# Reshaping an antibody against a bacterial metal resistance protein

An arginine sits in a short loop between two helices of the target, a bacterial metal resistance protein. Acidic residues lie on either side of it, and the binding site continues along both helices. The binder is an antibody Fv. Every structure and binding effect described here comes from computational prediction, not measurement.

Target sequence: MTKQHIHESHAPIVKRLKRAEGHLRCVVERFDDGRSCLELAQQVNATEKAITKAKRTLVHDYVDTCLDVAVNGDSSKPTKNVPADFKAIARYL

Starting antibody: VH: QVQLVQSGAEVKKPGASVKVSCKAFGYTFTDAFIHWVRQAPGQGLEWVGWINAKIGKTRYAQKFQGRVTMTRDTSISTAYMELSRLRSDDTAVYYCAREEMYISIGLDSWGQGTMVTVSS VL: DIQMTQSPSSVSASVGDRVTIACQASQYIYDALNWYQQRPGKAPQLLIYKATTLQSGVPSRFSGSGSGTDFTLTINSLQPEDFATYYCQQDLRSPYTFGGGTKLEIK

Co-folded model of the target and the binder:
Amino acid sequence: MTKQHIHESHAPIVKRLKRAEGHLRCVVERFDDGRSCLELAQQVNATEKAITKAKRTLVHDYVDTCLDVAVNGDSSKPTKNVPADFKAIARYL
Amino acid sequence: QVQLVQSGAEVKKPGASVKVSCKAFGYTFTDAFIHWVRQAPGQGLEWVGWINAKIGKTRYAQKFQGRVTMTRDTSISTAYMELSRLRSDDTAVYYCAREEMYISIGLDSWGQGTMVTVSS
Amino acid sequence: DIQMTQSPSSVSASVGDRVTIACQASQYIYDALNWYQQRPGKAPQLLIYKATTLQSGVPSRFSGSGSGTDFTLTINSLQPEDFATYYCQQDLRSPYTFGGGTKLEIK
């Protein structure tokens, strides 16, 4: 998988991660505000879900690229070792 | 029945201060935040700040930072907003409103409003 | 600060109509969106919190939808008592900003 192909998918992922970063800052402030434990738990959980979704998008995009290279051959200057690249990323599924 | 009762209308000159009270009934005063929201004549709602009634922590909108002080007296279930160095554009109805901690996230109960008029 | 933009600024409708009011946040606010009704000369009243949850005592003809940055308040089968100004508010982070309001007039 080339860096250029990965970069095509990265802008939306980075935007999602920046959103989660901002939300996490807000959650930390809510502890200092004396918010209820239930509200704090809900907000922490929402932040975790946002980060998890970003990770899943990254991993799924990479997997899709690996499958395209394996099926279609050398259509986009693939990596040297598609099976190893797939195994390396699969742990994050 | 949740109820917030505010102090009466005030007429002030520029440079003065005003202190508006908001007395709470029908719930445990310390289980909520008290927000202050103002509305200039013919205009929309503008958030001023809140106070955590239990611990006294406050947050203010930046445009009021340094001019507003929110306090509360838990023994009489009353919140206060004091706005200093008044100017004509501070003329508005000032509302207190409750954010209940455990049941609702929004401003689920509002005071009747206090008209503050600043005239030269 | 998170800016809240409401549209339209005013709308005229007849009793029985379906009316929609839009609210857009300048930043992602998840479901941290409240709707208020303010009748002339009265304090605002909470209608909807967490974008979609009706406050106790609010008629079922009111509904909220949306998440993230785009939110909608819908009034089905408009009634005469629904003549009011409607405000959205975000409560994700301080300052807890309101939209500019939408005045609903009955023709």
């Amino acid at each position: 998988m080339t860096k250029q192909h990965i970069h095509e998918s990265h802008a939306p992922i980075v935007k999602r991660l920046k959103r989660a970063e901002g939300h996490l800052r807000c959650v930390v402030e809510r502890f200092d505000d004396g918010r209820s434990c239930l509200e704090l738990a809900q907000q922490v959980n929402a932040t975790e879900k946002a980060i998890t979704k970003a990770k899943r998008t990254l991993v799924h995009d990479y997997v899709d690229t690996c499958l395209d290279v394996a099926v279609n051959g050398d259509s986009s200057k693939p990596t040297k070792n598609v099976p190893a690249d797939f195994k390396a990323i699969a742990r994050y599924l | 029945q949740v109820q917030l009762v505010q102090s009466g209308a005030e007429v002030k000159k520029p440079g003065a201060s005003v202190k508006v009270s908001c007395k709470a009934f029908g719930y445990t005063f310390t289980d909520a935040f008290i927000h202050w929201v103002r509305q200039a004549p013919g205009q929309g709602l503008e958030w001023v700040g809140w106070i955590n009634a239990k611990i006294g922590k406050t947050r203010y909108a930046q445009k009021f930072q340094g001019r507003v002080t929110m306090t509360r007296d838990t023994s009489i279930s009353t919140a206060y907003m004091e706005l200093s160095r008044l100017r004509s554009d501070d003329t508005a109805v000032y509302y207190c409103a409750r954010e209940e901690m455990y049941i609702s996230i929004g401003l689920d109960s509002w005071g009747q409003g206090t008209m503050v008029t600043v005239s030269s | 600060d998170i800016q809240m933009t409401q549209s339209p600024s005013s709308v005229s409708a007849s009793v029985g109509d379906r009316v929609t009011i839009a609210c857009q946040a300048s930043q992602y606010i998840y479901d941290a969106l409240n709707w208020y009704q303010q009748r002339p000369g009265k304090a605002p009243q909470l209608l909807i919190y967490k974008a979609t949850t009706l406050q106790s005592g609010v008629p079922s003809r009111f509904s909220g939808s949306g998440s993230g940055t785009d939110f909608t308040l819908t009034i089905n089968s408009l009634q005469p008592e629904d003549f009011a100004t409607y405000y959205c508010q975000q409560d994700l982070r301080s300052p807890y900003t309101f939209g500019g309001g939408t005045k609903l007039e009955i023709k």

Numbering runs sequentially along each chain, and antibody residues are labelled heavy or light. The loop arginine, target Arg35, begins with a salt bridge to heavy Glu99 and a hydrogen bond to light Tyr96. Each design mutates the best antibody so far, called the parent, and replaces it only if predicted to bind better.

## 1. Heavy Arg59

Tyrosine goes in place of heavy Arg59, which lies against target Asp33 and forms a salt bridge with it. The tyrosine form is predicted to perform worse than the parent. No reliable pose emerges, but a neutral ring probably cannot make up for the lost charge pair.

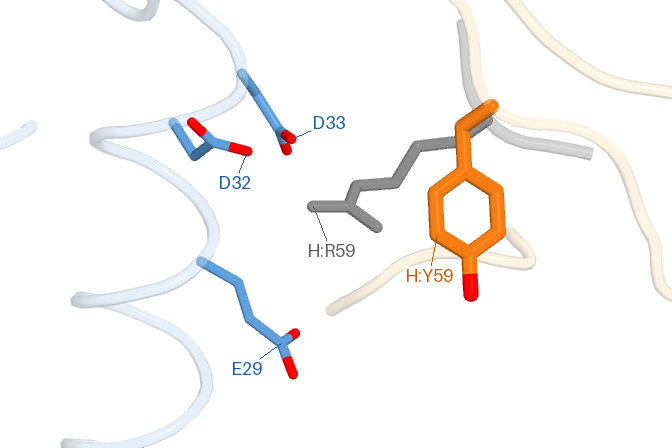
Tyrosine (orange) in place of heavy Arg59 (gray), with target Glu29, Asp32 and Asp33 (blue). Only one of the repeated predictions is pictured each time, with dashes for its possible hydrogen bonds; some don't hold up in repeat predictions, and the text doesn't count them.

## 2. Light Leu92

Glycine goes in place of light Leu92, which makes a backbone hydrogen bond to target Arg30. The antibody is expected to hold on about as tightly as the parent, which stays. Glycine only grazes target Cys26 and Arg30, suggesting that the leucine side chain adds little.

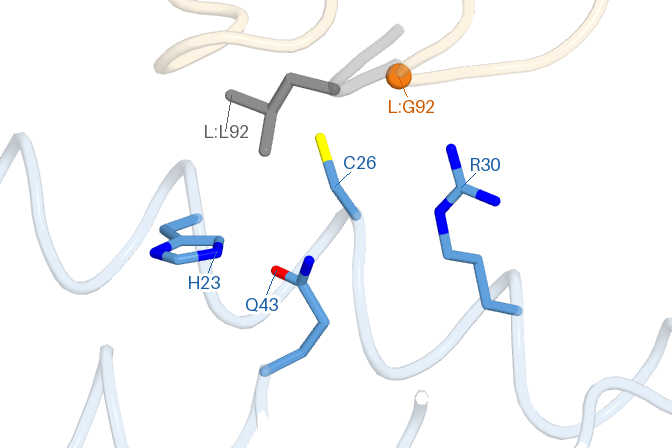
Glycine in place of light Leu92, with target His23, Cys26, Arg30 and Gln43.

## 3. Heavy Arg59 and Tyr102, light Leu92

This design puts phenylalanine in place of heavy Arg59, leucine in place of heavy Tyr102 and isoleucine in place of light Leu92. The old residues contact target Asp33, Ser36 and Arg30, respectively. Modelled with the target, it is seemingly a weaker binder. Its pose is uncertain, and the missing salt bridge is only one possible cause.

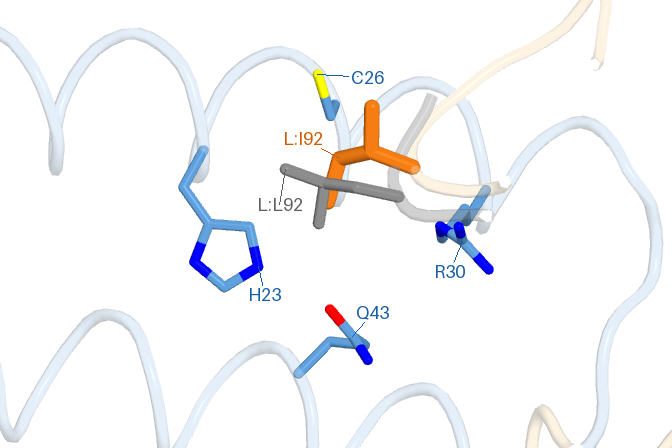
Isoleucine in place of light Leu92, with target His23, Cys26, Arg30 and Gln43.

## 4. Heavy Asn52

Serine goes in place of heavy Asn52, which hydrogen-bonds to the backbone of target Asp33. The predicted result is a loss of binding relative to the parent. The new contacts cannot be trusted, but serine may be too short to reach that backbone.

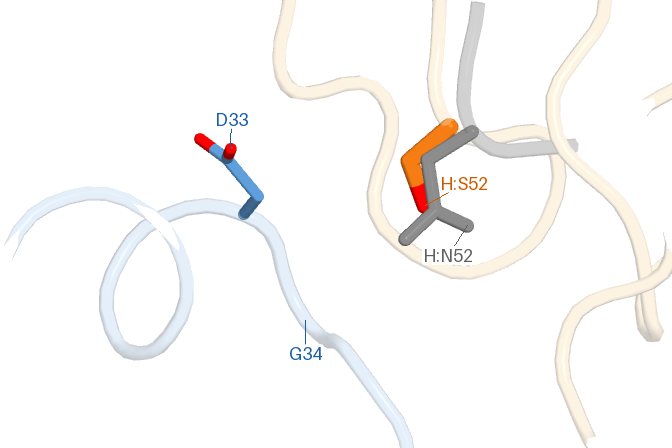
Serine in place of heavy Asn52, with target Asp33 and Gly34.

## 5. Heavy Trp50 and Ile55, light Tyr28

Aspartate goes in place of heavy Trp50, lysine in place of heavy Ile55 and tryptophan in place of light Tyr28. The old residues respectively rest on target Asp33, brush target Asp32 through Gly34, and lean on target Arg19. Versus the parent, this design is computed to bind far more weakly. It finds no dependable pose. Placing an acid beside target Asp33 plausibly causes repulsion, though no mutation is tested alone.

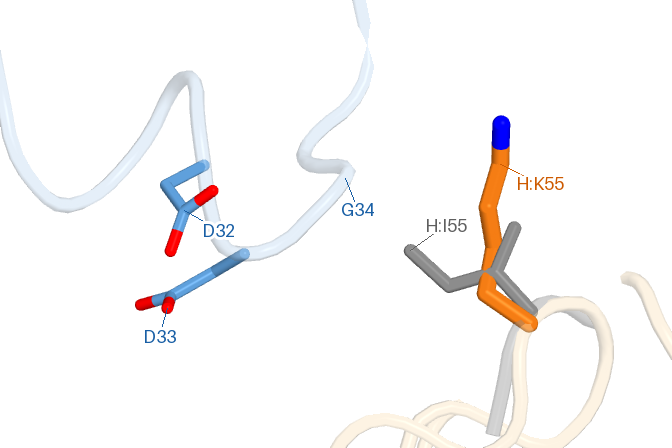
Lysine in place of heavy Ile55, laid onto the parent's pose, with target Asp32, Asp33 and Gly34.

## 6. Light Tyr28

Proline goes in place of light Tyr28, which rests against target Arg19. The proline form performs worse than the parent in the prediction. The pose is unsettled, but proline offers arginine no aromatic face and may distort the antibody loop.

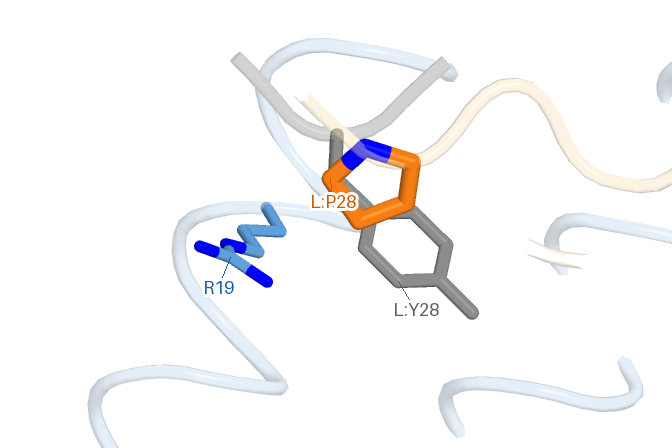
Proline in place of light Tyr28, with target Arg19.

## 7. Heavy Arg59

Methionine goes in place of heavy Arg59, the charge partner of target Asp33. The antibody is expected to grip more loosely than the parent. Its placement is unclear, but with both a neutral ring and a flexible neutral chain falling short, the positive charge probably matters.

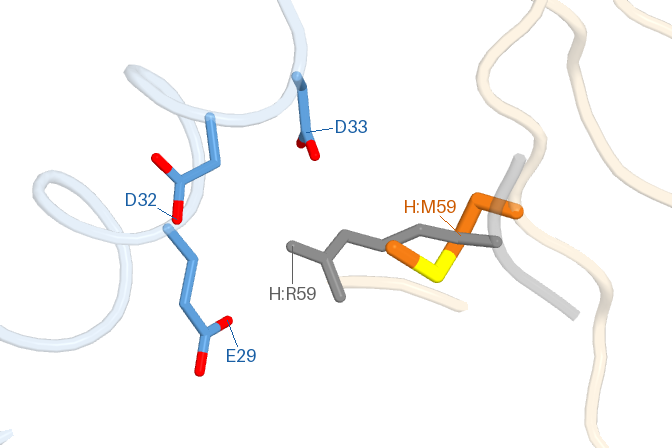
Methionine in place of heavy Arg59, with target Glu29, Asp32 and Asp33.

## 8. Light Tyr30

Tryptophan goes in place of light Tyr30, which sits against target His23. In the modelled complex, this design appears to be a stronger binder, and it becomes the parent. Tryptophan touches target Arg19 as well as His23, so its larger ring likely helps by spanning neighbouring helix turns.

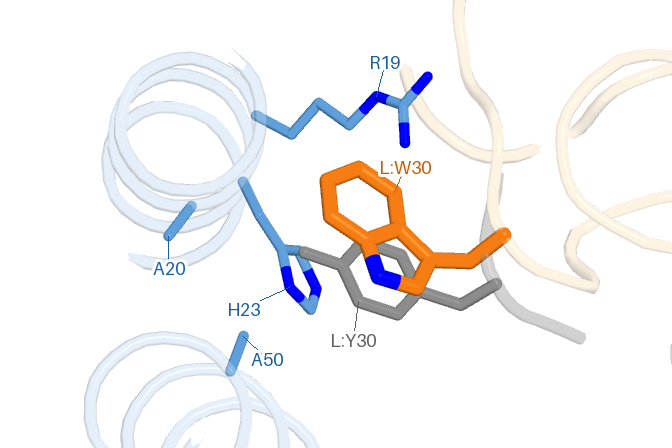
Tryptophan in place of light Tyr30, with target Arg19, Ala20, His23 and Ala50.

## 9. Heavy Lys57

Histidine goes in place of heavy Lys57, which forms a salt bridge with target Asp32. Computed binding shows a loss relative to the parent. Histidine settles against target Asp33, and heavy Glu99 now lies near the similarly charged target Glu39. Being shorter and mostly neutral, histidine is probably a poorer partner for this acidic patch.

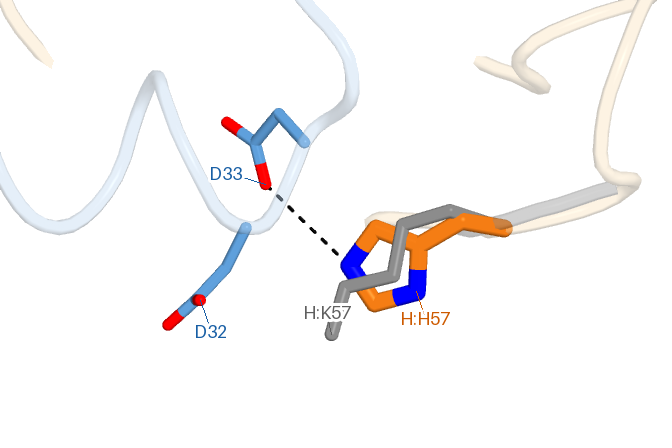
Histidine in place of heavy Lys57, with target Asp32 and Asp33.

## 10. Heavy Phe33 and Tyr102

Glutamate goes in place of heavy Phe33, which leans on target Arg35, and isoleucine in place of heavy Tyr102, which now skims target Ser36 and Leu38. Compared with the parent, the design is predicted to bind far more weakly. There is no trustworthy pose to explain why, or to support a new salt bridge with target Arg35.

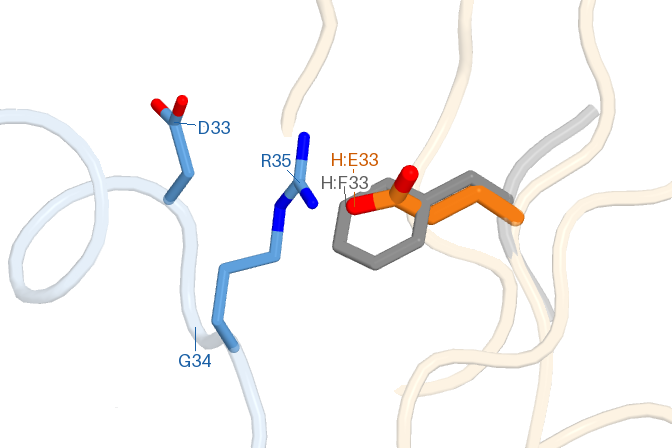
Glutamate in place of heavy Phe33, with target Asp33, Gly34 and Arg35.

## 11. Heavy Phe33, light Ala32 and Leu92

Leucine goes in place of heavy Phe33, which contacts target Arg35. Tyrosine goes in place of light Ala32, which has no lasting contact, and phenylalanine in place of light Leu92, which meets target Cys26 and Arg30. This form is predicted to outperform the parent, and all three mutations carry forward.

Light Tyr32 hydrogen-bonds to target His23 and lies across His23, Cys26 and Arg30, while light Phe92 presses on target His23 and Cys26. Light Trp30 gains contact with target Ala50 and a hydrogen bond to the backbone of target Arg19. Heavy Leu33 hardly reaches target Arg35. Broader aromatic coverage of the helix is a likely reason, though individual contributions remain unresolved.

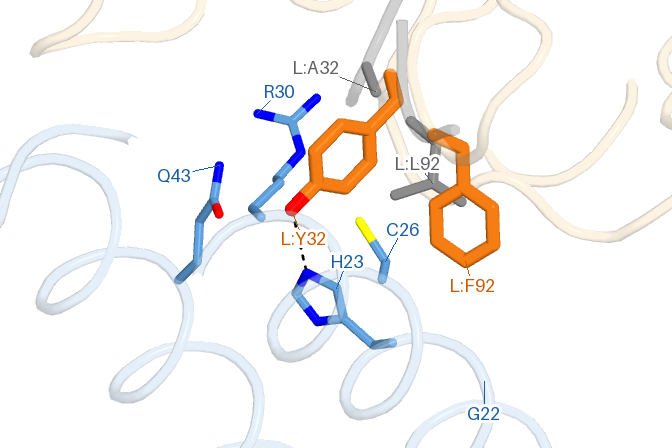
Phenylalanine in place of light Leu92 and tyrosine in place of light Ala32, with target His23, Cys26 and Arg30.

## 12. Heavy Ile55, light Tyr28 and Tyr32

Tyrosine goes in place of heavy Ile55, leucine in place of light Tyr28 and alanine in place of light Tyr32. The old residues respectively brush target Asp33 and Gly34, rest on target Arg19, and cover target His23, Cys26 and Arg30. The antibody is expected to hold on more loosely than the parent.

The pose shifts. Heavy Tyr55 meets target Ser36, but heavy Asn52 loses its hydrogen bonds to the target backbone. Light Leu28 makes no stable contact, and light Ala32 just grazes target Cys26. Removing the light-chain rings may weaken the anchoring on the helix.

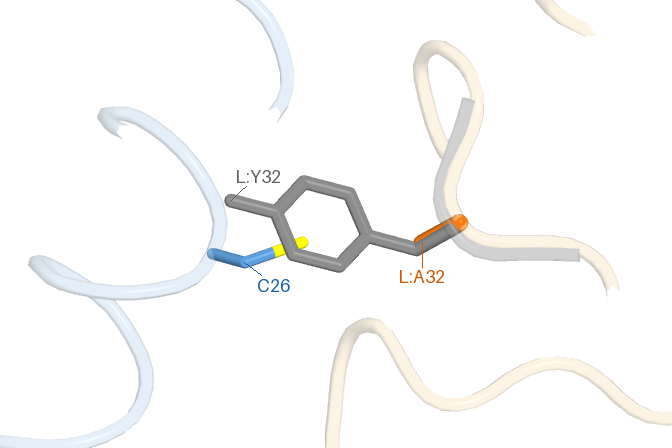
Alanine in place of light Tyr32, with target Cys26 and the parent laid onto the new pose.

## 13. Heavy Tyr102 and Gly106

Glutamate goes in place of heavy Tyr102, which has a backbone hydrogen bond to target Ser36, and proline in place of heavy Gly106, which has no consistent contact. As modelled, the design seems a stronger binder, and it becomes the parent. The backbone bond survives, and heavy Ser104 now lies against target Glu39. Proline makes no persistent contact but may stiffen the loop. Either mutation could be responsible.

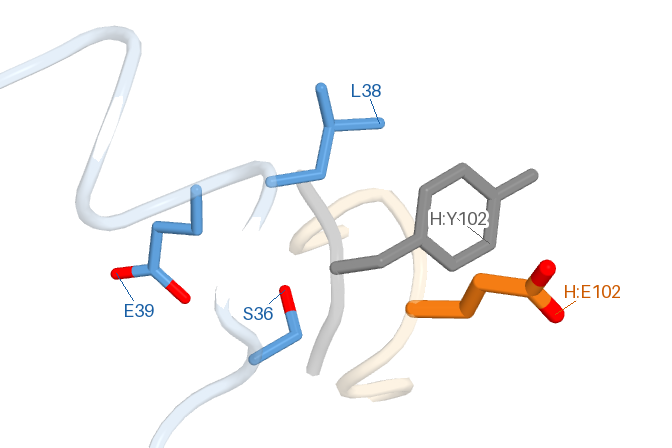
Glutamate in place of heavy Tyr102, with target Ser36, Leu38 and Glu39.

## 14. Light Asp31, Asp91 and Arg93

Asparagine goes in place of each of light Asp31, Asp91 and Arg93. The first has no regular contact, the second makes a backbone hydrogen bond to target Arg30, and the third lies near the positive target Arg25. Predicted binding is level with the parent, which stays. Light Asn91 keeps the bond and light Asn93 skims target Cys26. Relief from repulsion may be offset as light Phe92 leaves target Gly22 and light Ser94 loses its backbone bond to target Glu29.

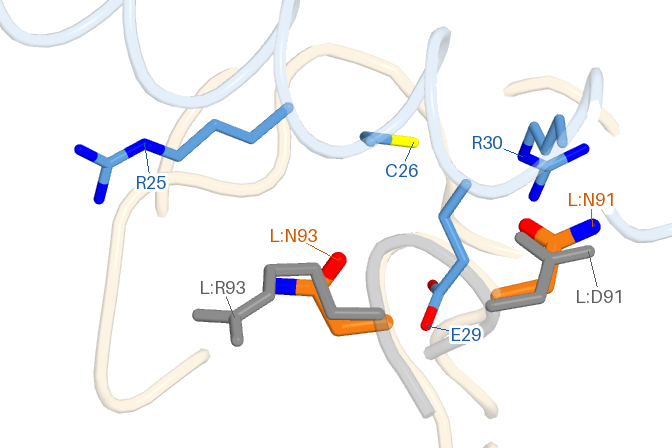
Asparagines in place of light Asp91 and Arg93, with target Arg25, Cys26, Glu29 and Arg30.

## 15. Light Asp31, Asp91 and Pro95

Asparagines go in place of light Asp31 and Asp91, and serine in place of light Pro95. Of these, only light Asp91 has a steady contact, its backbone bond to target Arg30. Versus the parent, this design is predicted to bind more tightly, and its mutations are kept.

The mutated positions gain no contacts. However, light Arg93 forms a salt bridge with target Glu29, and light Ser94 and Tyr32 hydrogen-bond to target Asp33 and Gln43, respectively. Heavy Arg59 loses some packing, and heavy Ser104 loses a hydrogen bond to target Glu39. Comparison with design 14 suggests that removing proline while retaining light Arg93 lets the loop settle more favourably.

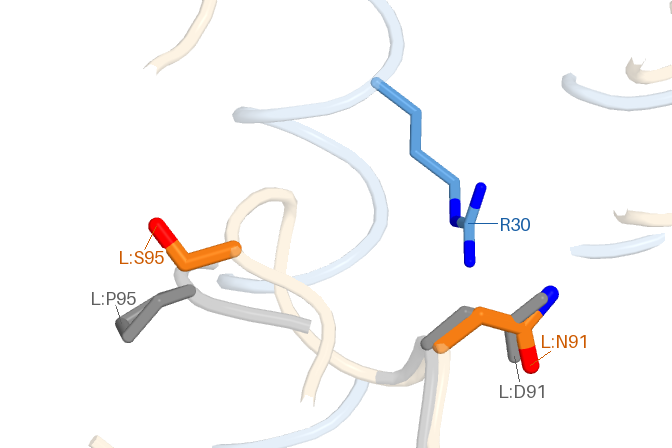
Asparagine in place of light Asp91 and serine in place of light Pro95, with target Arg30.

## What the target wants

Design 15 is the best overall and is predicted to bind far better than the starting antibody, with moderate confidence in its interface. It carries heavy Leu33, Glu102 and Pro106, and light Trp30, Asn31, Tyr32, Asn91, Phe92 and Ser95.

Final antibody: VH: QVQLVQSGAEVKKPGASVKVSCKAFGYTFTDALIHWVRQAPGQGLEWVGWINAKIGKTRYAQKFQGRVTMTRDTSISTAYMELSRLRSDDTAVYYCAREEMEISIPLDSWGQGTMVTVSS VL: DIQMTQSPSSVSASVGDRVTIACQASQYIWNYLNWYQQRPGKAPQLLIYKATTLQSGVPSRFSGSGSGTDFTLTINSLQPEDFATYYCQQNFRSSYTFGGGTKLEIK

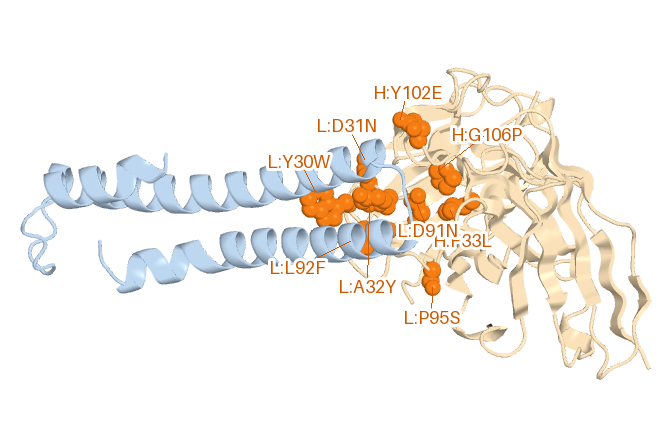
The final complex, with the target pale blue, the antibody pale orange and the mutated side chains as orange spheres.

The predictions favour aromatic side chains at light 28, 30, 32 and 92, covering the target helix from Arg19 to Arg30. Among these, only tryptophan at light 30 shows a gain on its own.

Around the target's loop, they favour matched charges and hydrogen bonds. Heavy Arg59 and Asn52 engage target Asp33, with heavy Trp50 alongside, while light Arg93 pairs with target Glu29. Heavy Glu99 and light Tyr96 still hold target Arg35, though neither is tested by mutation.

They disfavour neutral replacements for heavy Arg59, histidine at heavy 57, a shorter side chain at heavy 52 and loss of the ring at light 28. Acids at heavy 33 or 50 also look best avoided, although that evidence comes only from combined mutations.